Target, a phage protein from Flavobacteriaceae: MNNIKAQKLLNKIQRDLMRNGIITNTLVNDLKELRPLVVEEGQPLLAKVIRLTYEHVEAYDSFNIAIPGDDPVEEGEEAPVQEETTGQESLDYLLSLMADPSNRVNEIELREYVNAFNEYAEEN

Starting nanobody (VHH): QLQLVESGGGLVQAGGSLRLSCTASGSTYPMGWFRQGPGKEREFVAYITWRFGSLYYADSVKGRFTISRDNAKNTLYLQMNSLKSEDTAVYYCAALLRGINRRLVWGKGTRVTVSS

The site centred on a target helix running from Arg104 to Glu119, beside an acidic loop beginning near Ile67. In the starting model, nanobody Phe44 and Tyr47 covered the hydrophobic patch formed by target Val105 and Ile108, while nanobody Thr49, Ser54 and Tyr56 hydrogen-bonded to target Glu112.

All structures and changes in binding were computed, and none was checked by experiment. Numbering is sequential along each chain and follows no antibody scheme. Mutated residues always belong to the nanobody, and the residues they touch to the target.

## Variant 1: position 52

Phenylalanine 52, which lay against target Glu112, Asn115, Ala116 and Glu119, was changed to leucine. Predicted affinity decreased, and the starting design remained the template. No reliable complex emerged, but leucine may cover this stretch of helix less well than a flat ring does.

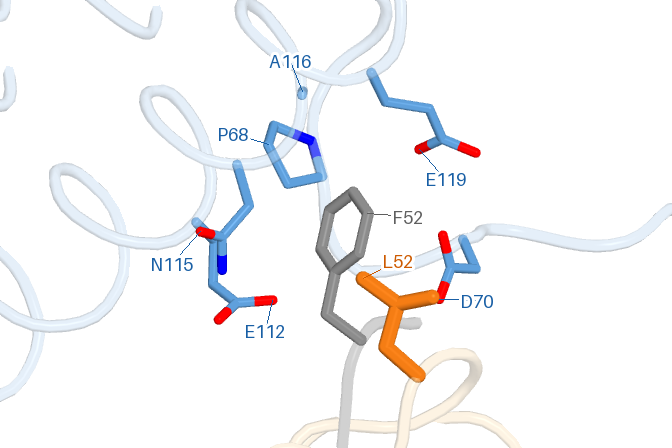
Phenylalanine 52 (gray) to leucine (orange), with target residues including Glu112, Asn115 and Ala116 in blue. The close-ups each come from a single predicted structure, whose polar contacts are dashed; the description keeps to bonds found in a majority of the models.

## Variant 2: position 29

Tyrosine 29, which had no consistent partner, became alanine. Predicted affinity was essentially unchanged, and the mutation was not kept. Alanine only grazed target Asp71, and the ring had probably contributed little.

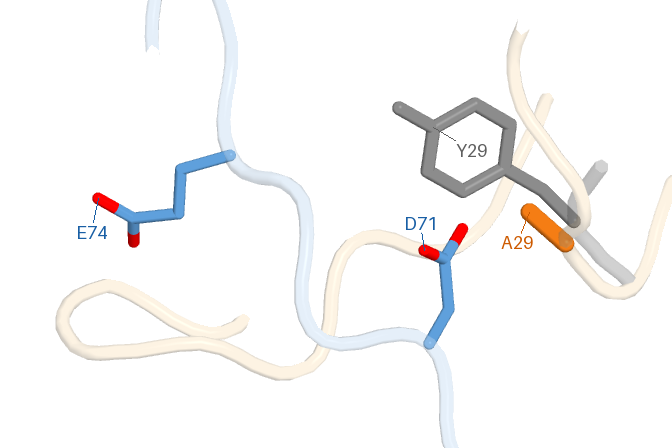
Tyrosine 29 to alanine, with target Asp71 and Glu74.

## Variant 3: positions 49 and 98

Threonine 49 went to asparagine and arginine 98 to phenylalanine. The threonine had hydrogen-bonded to target Glu112. The arginine had rested on Ile67 and Gly69, bonded to the backbone of Pro68 and Gly69, and formed a salt bridge with Glu109.

The pair underperformed in silico and was dropped. Its placement was uncertain, and either mutation could have disrupted polar contacts.

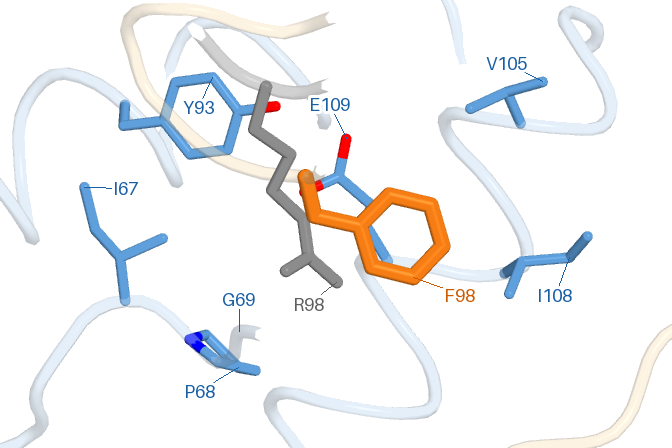
Arginine 98 to phenylalanine, with target Ile67, Pro68, Gly69 and Glu109.

## Variant 4: positions 52 and 97

Phenylalanine 52, on the target helix, became tryptophan, and leucine 97, without a lasting contact, became phenylalanine. The variant was about level by the score, so the template stood.

Tryptophan kept Glu112, Asn115 and Ala116 and traded Glu119 for Pro68, while Phe97 found no partner. Hydrogen bonds from nanobody Ser54 to Asn115 and from Tyr56 to Glu112 disappeared. A larger ring at 52 seemed to be tolerated.

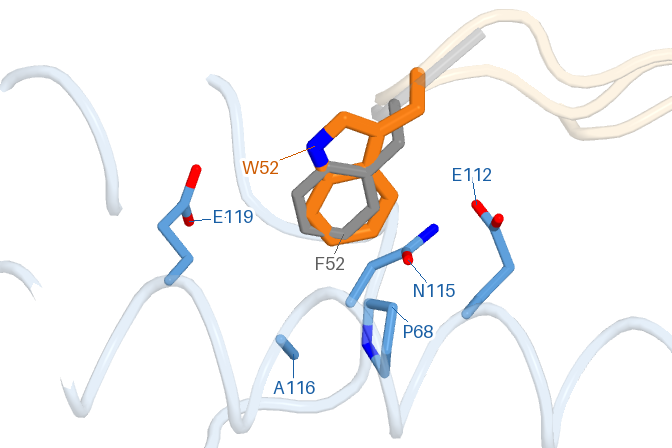
Phenylalanine 52 to tryptophan, with target Pro68, Glu112, Asn115 and Ala116.

## Variant 5: positions 56 and 98

This variant combined tyrosine 56 to glutamate with arginine 98 to tyrosine. Tyr56 had leaned on target Ile108 and Arg111 and bonded to Glu112, while Arg98 had bridged the loop and Glu109.

Predicted affinity was lower, and neither mutation was retained. The model gave no dependable pose. A carboxylate near Glu112 or a bulky ring at 98 might be unfavorable, but their effects could not be separated.

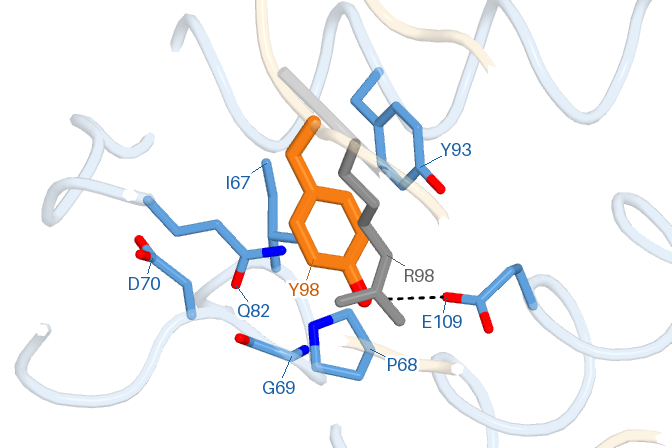
Arginine 98 to tyrosine, with target Ile67, Pro68, Gly69 and Glu109.

## Variant 6: positions 52 and 98

Phenylalanine 52 to tryptophan, on the helix, was now paired with arginine 98 to proline, at the contact with the target loop and Glu109. This variant was expected to be a stronger binder and became the template.

Trp52 covered Glu112, Asn115 and Ala116, while Pro98 only brushed Asp70. Nanobody Arg102 gained packing against Ile67 and a salt bridge to Asp70, and nanobody Ile100 reached Glu89, although Ser54 and Tyr56 lost their hydrogen bonds to the target helix. Proline may have stiffened its own loop in a useful shape, but neither mutation was tested alone.

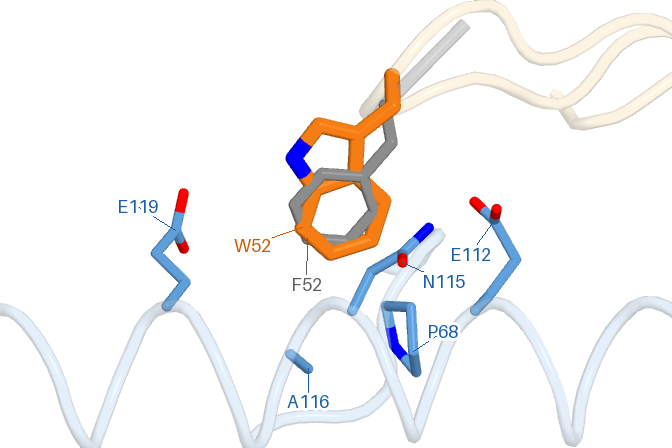
Phenylalanine 52 to tryptophan, with target Glu112, Asn115 and Ala116.

## Variant 7: position 50

Tryptophan 50, in glancing contact with target Gly69, Asp71 and Pro72, was replaced by asparagine. Predicted affinity increased, and the mutation was carried forward.

Asn50 still only skimmed Gly69 and Asp71. Nanobody Ser54 regained its bond to Glu112, while nanobody Arg102 lost its hydrogen bond to Tyr93 and its salt bridge to Glu109. These contacts do not clearly explain the gain, though a small polar residue may suit the acidic loop better than a poorly buried indole.

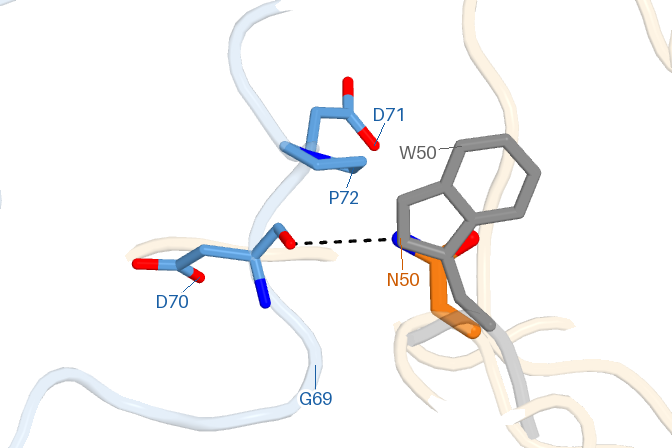
Tryptophan 50 to asparagine, with target Gly69, Asp71 and Pro72.

## Variant 8: positions 50 and 102

Asparagine 50, at the edge of the target loop, became arginine. Arginine 102, which had lain against Ile67 and Tyr93 and paired with Asp70, became threonine.

Predicted affinity decreased sharply, and the template was kept. The variant could not be placed with confidence. Losing the salt bridge and crowding the loop at 50 are both plausible causes.

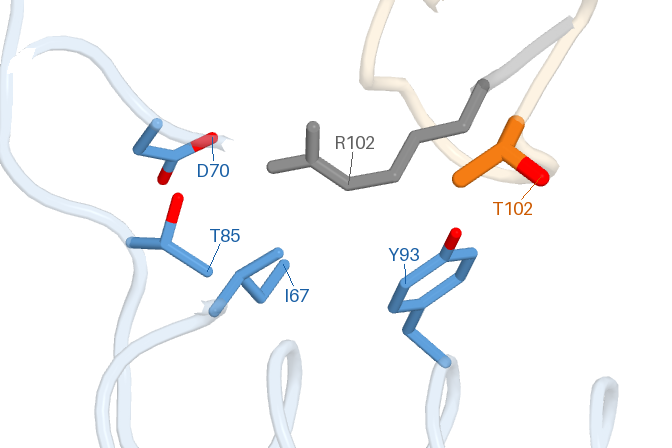
Arginine 102 to threonine, laid onto the template's pose, with target Ile67, Asp70 and Tyr93.

## Variant 9: positions 27 and 56

Serine 27, which had no stable contact, went to isoleucine, and tyrosine 56, still against target Ile108 and Arg111, went to glycine. The variant outperformed the template in silico and replaced it.

The nanobody shifted on the target. Ile27 met Glu77, Glu78 and Pro80, while Gly56 hardly touched the helix. Nanobody Phe44 gained Val105, and nanobody Tyr47 gained packing and a hydrogen bond with Glu109. Removing the ring may have let these aromatics settle closer, although this pair alone could not assign the credit.

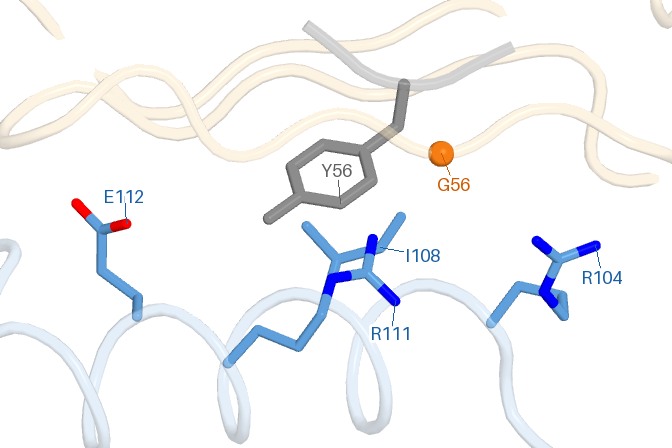
Tyrosine 56 to glycine, with target Arg104, Ile108 and Arg111.

## Variant 10: position 98

Proline 98, now resting on target Pro80 and Val81, was changed to tyrosine. The result was far inferior by the score, and proline stayed.

Tyrosine lay against Ile67, Pro68 and Gly69 in an altered pose. Nanobody Tyr47 lost Glu109, and nanobody Asn50 lost a hydrogen bond it had been making to the Gly69 backbone. Proline's compact, constrained ring probably supported the surrounding arrangement.

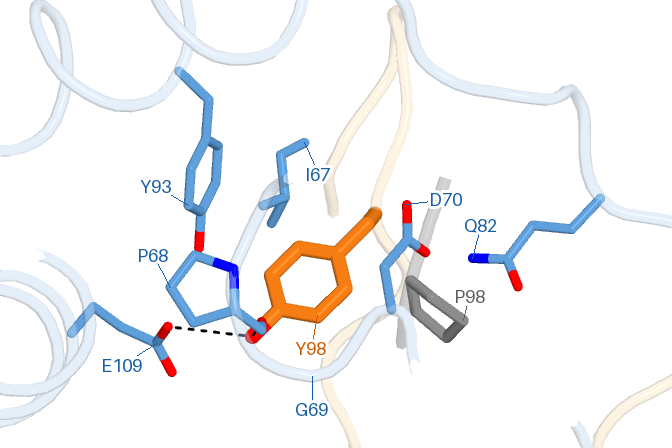
Proline 98 to tyrosine, with target Ile67, Pro68 and Gly69.

## Variant 11: position 56

Glycine 56, just within reach of target Arg104, Ile108 and Arg111, was returned to tyrosine. This was expected to be a weaker binder, so glycine remained.

The ring again covered Ile108 and Arg111, and nanobody Gly99, Ile100 and Arg102 gained contacts. However, nanobody Phe44 lost Val105 and Tyr47 lost Glu109, reversing their gains in variant 9. The tyrosine apparently kept those aromatics from seating fully.

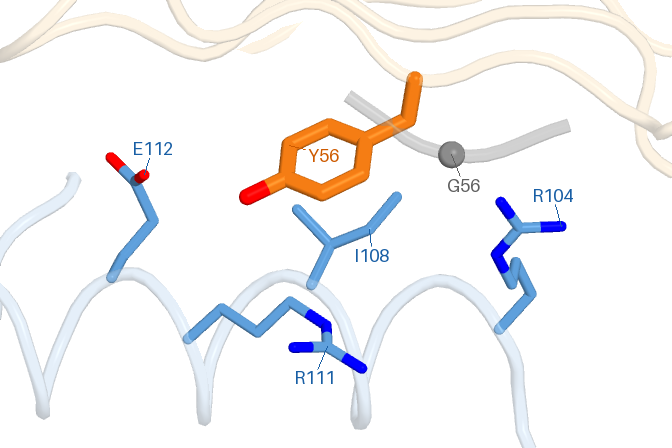
Glycine 56 to tyrosine, with target Arg104, Ile108 and Arg111.

## Variant 12: position 98

Proline 98, against target Pro80 and Val81, was next changed to isoleucine. Predicted affinity was much lower, and the template held.

Isoleucine contacted Pro68, Glu109 and Glu112, and the pose moved. Nanobody Tyr47 and Arg102 found new partners, but Phe44 left Val105 and Ile108, and Tyr47 left Val105. Hydrophobicity alone seemed unable to replace proline's shape.

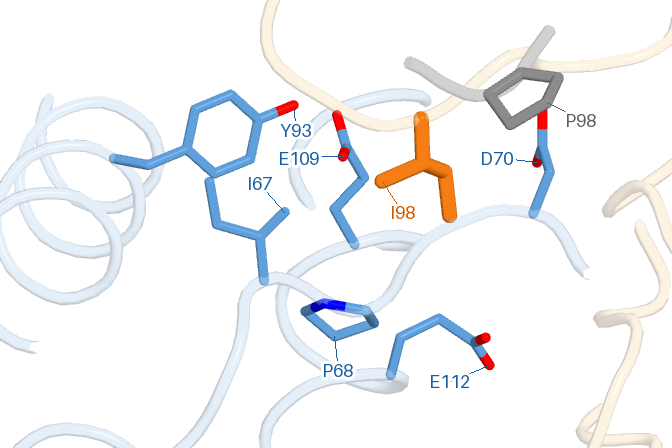
Proline 98 to isoleucine, with the template laid onto the new pose beside target Pro68, Glu109 and Glu112.

## Variant 13: position 28

Threonine 28 became serine. It had touched target Val73 and hydrogen-bonded to Glu77 through both backbone and side chain. Predicted affinity was about the same, and threonine was kept. Serine preserved the packing and the backbone bond, suggesting that the side-chain bond mattered little.

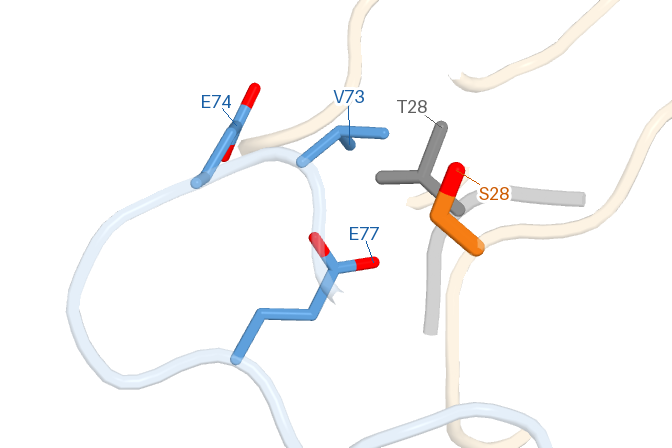
Threonine 28 to serine, with target Val73, Glu74 and Glu77.

## Variant 14: position 27

Isoleucine 27, lying on target Glu77, Glu78 and Pro80, was returned to serine. The two performed alike in silico, and the template was unchanged. Serine merely grazed Asp71, so the isoleucine packing appeared dispensable. Together with variant 11, this pointed to Gly56 as the useful mutation in variant 9.

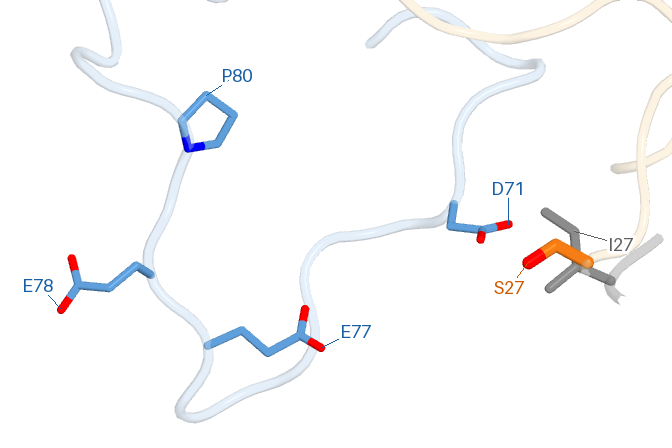
Isoleucine 27 to serine, with target Asp71, Glu77, Glu78 and Pro80.

## Variant 15: positions 30 and 50

Proline 30 went to histidine and asparagine 50 to tyrosine. The proline had scarcely reached target Glu109, whereas the asparagine had sat against Gly69 and Val73 and bonded to the Gly69 backbone.

The variant was expected to be a much weaker binder and was discarded. No trustworthy pose was obtained. Bulk at 50 would fit the results with tryptophan and arginine, but the histidine could also have been responsible.

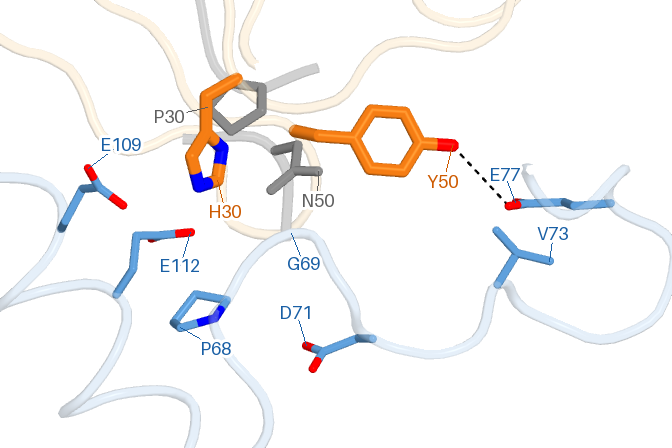
Asparagine 50 to tyrosine and proline 30 to histidine, with target Gly69, Val73 and Glu109.

## Variant 16: position 47

Tyrosine 47, which covered target Val105, Ile108 and Glu109 and hydrogen-bonded to the last, became phenylalanine. Predicted affinity hardly moved, and tyrosine stayed.

The ring kept Val105 and Ile108 but lost Glu109. Nanobody residues 98 to 100 gained contacts with Asp70 and Glu89, while nanobody Ser54 lost its bond to Asn115. The hydroxyl was probably either unimportant or compensated for.

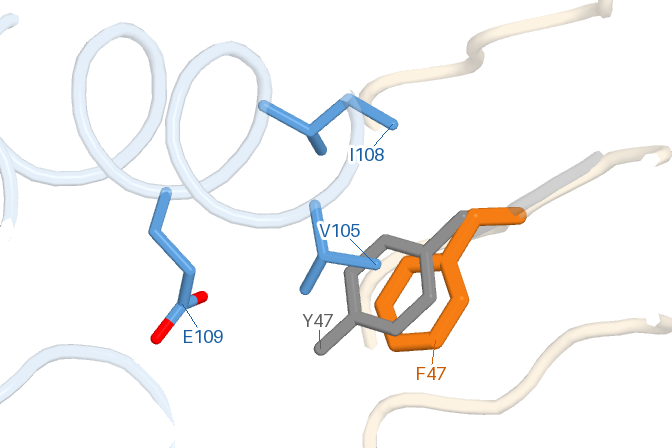
Tyrosine 47 to phenylalanine, with target Val105, Ile108 and Glu109.

## The final design

Variant 9 was the best overall, with a confidently modelled interface and far higher predicted affinity than the start. It differed from the start by Ile27, Asn50, Trp52, Gly56 and Pro98.

Final sequence: QLQLVESGGGLVQAGGSLRLSCTASGITYPMGWFRQGPGKEREFVAYITNRWGSLGYADSVKGRFTISRDNAKNTLYLQMNSLKSEDTAVYYCAALLPGINRRLVWGKGTRVTVSS

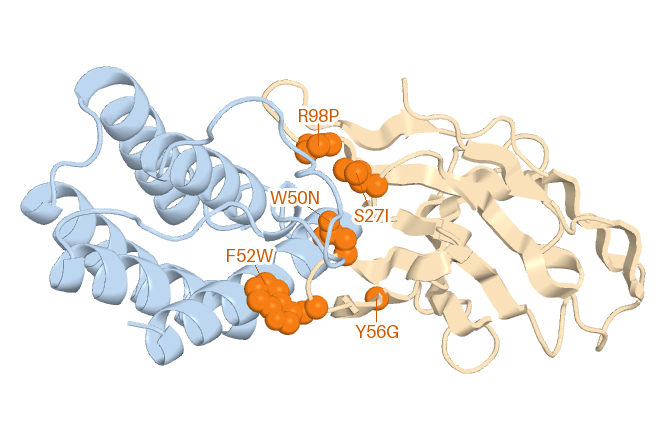
The final complex, with the target in pale blue, the nanobody in pale orange and the mutated side chains as orange spheres.

## What the target wants

Along the target helix, the predictions favor aromatic cover: nanobody Phe44 and either tyrosine or phenylalanine at 47 over Val105 and Ile108, and phenylalanine or tryptophan at 52 over Glu112 to Ala116. In the best model, nanobody Thr49 and Ser54 also hydrogen-bonded to Glu112, and nanobody Arg51 and Arg102 paired with Glu119 and Asp70, though none of these four was mutated alone.

Elsewhere on the nanobody they favor compact residues, namely asparagine at 50, glycine at 56 and proline at 98, while positions 27 to 29 tolerated the smaller side chains tried. They argue against leucine at 52, tyrosine at 56, tyrosine or isoleucine at 98, and tryptophan, and possibly other bulky residues, at 50.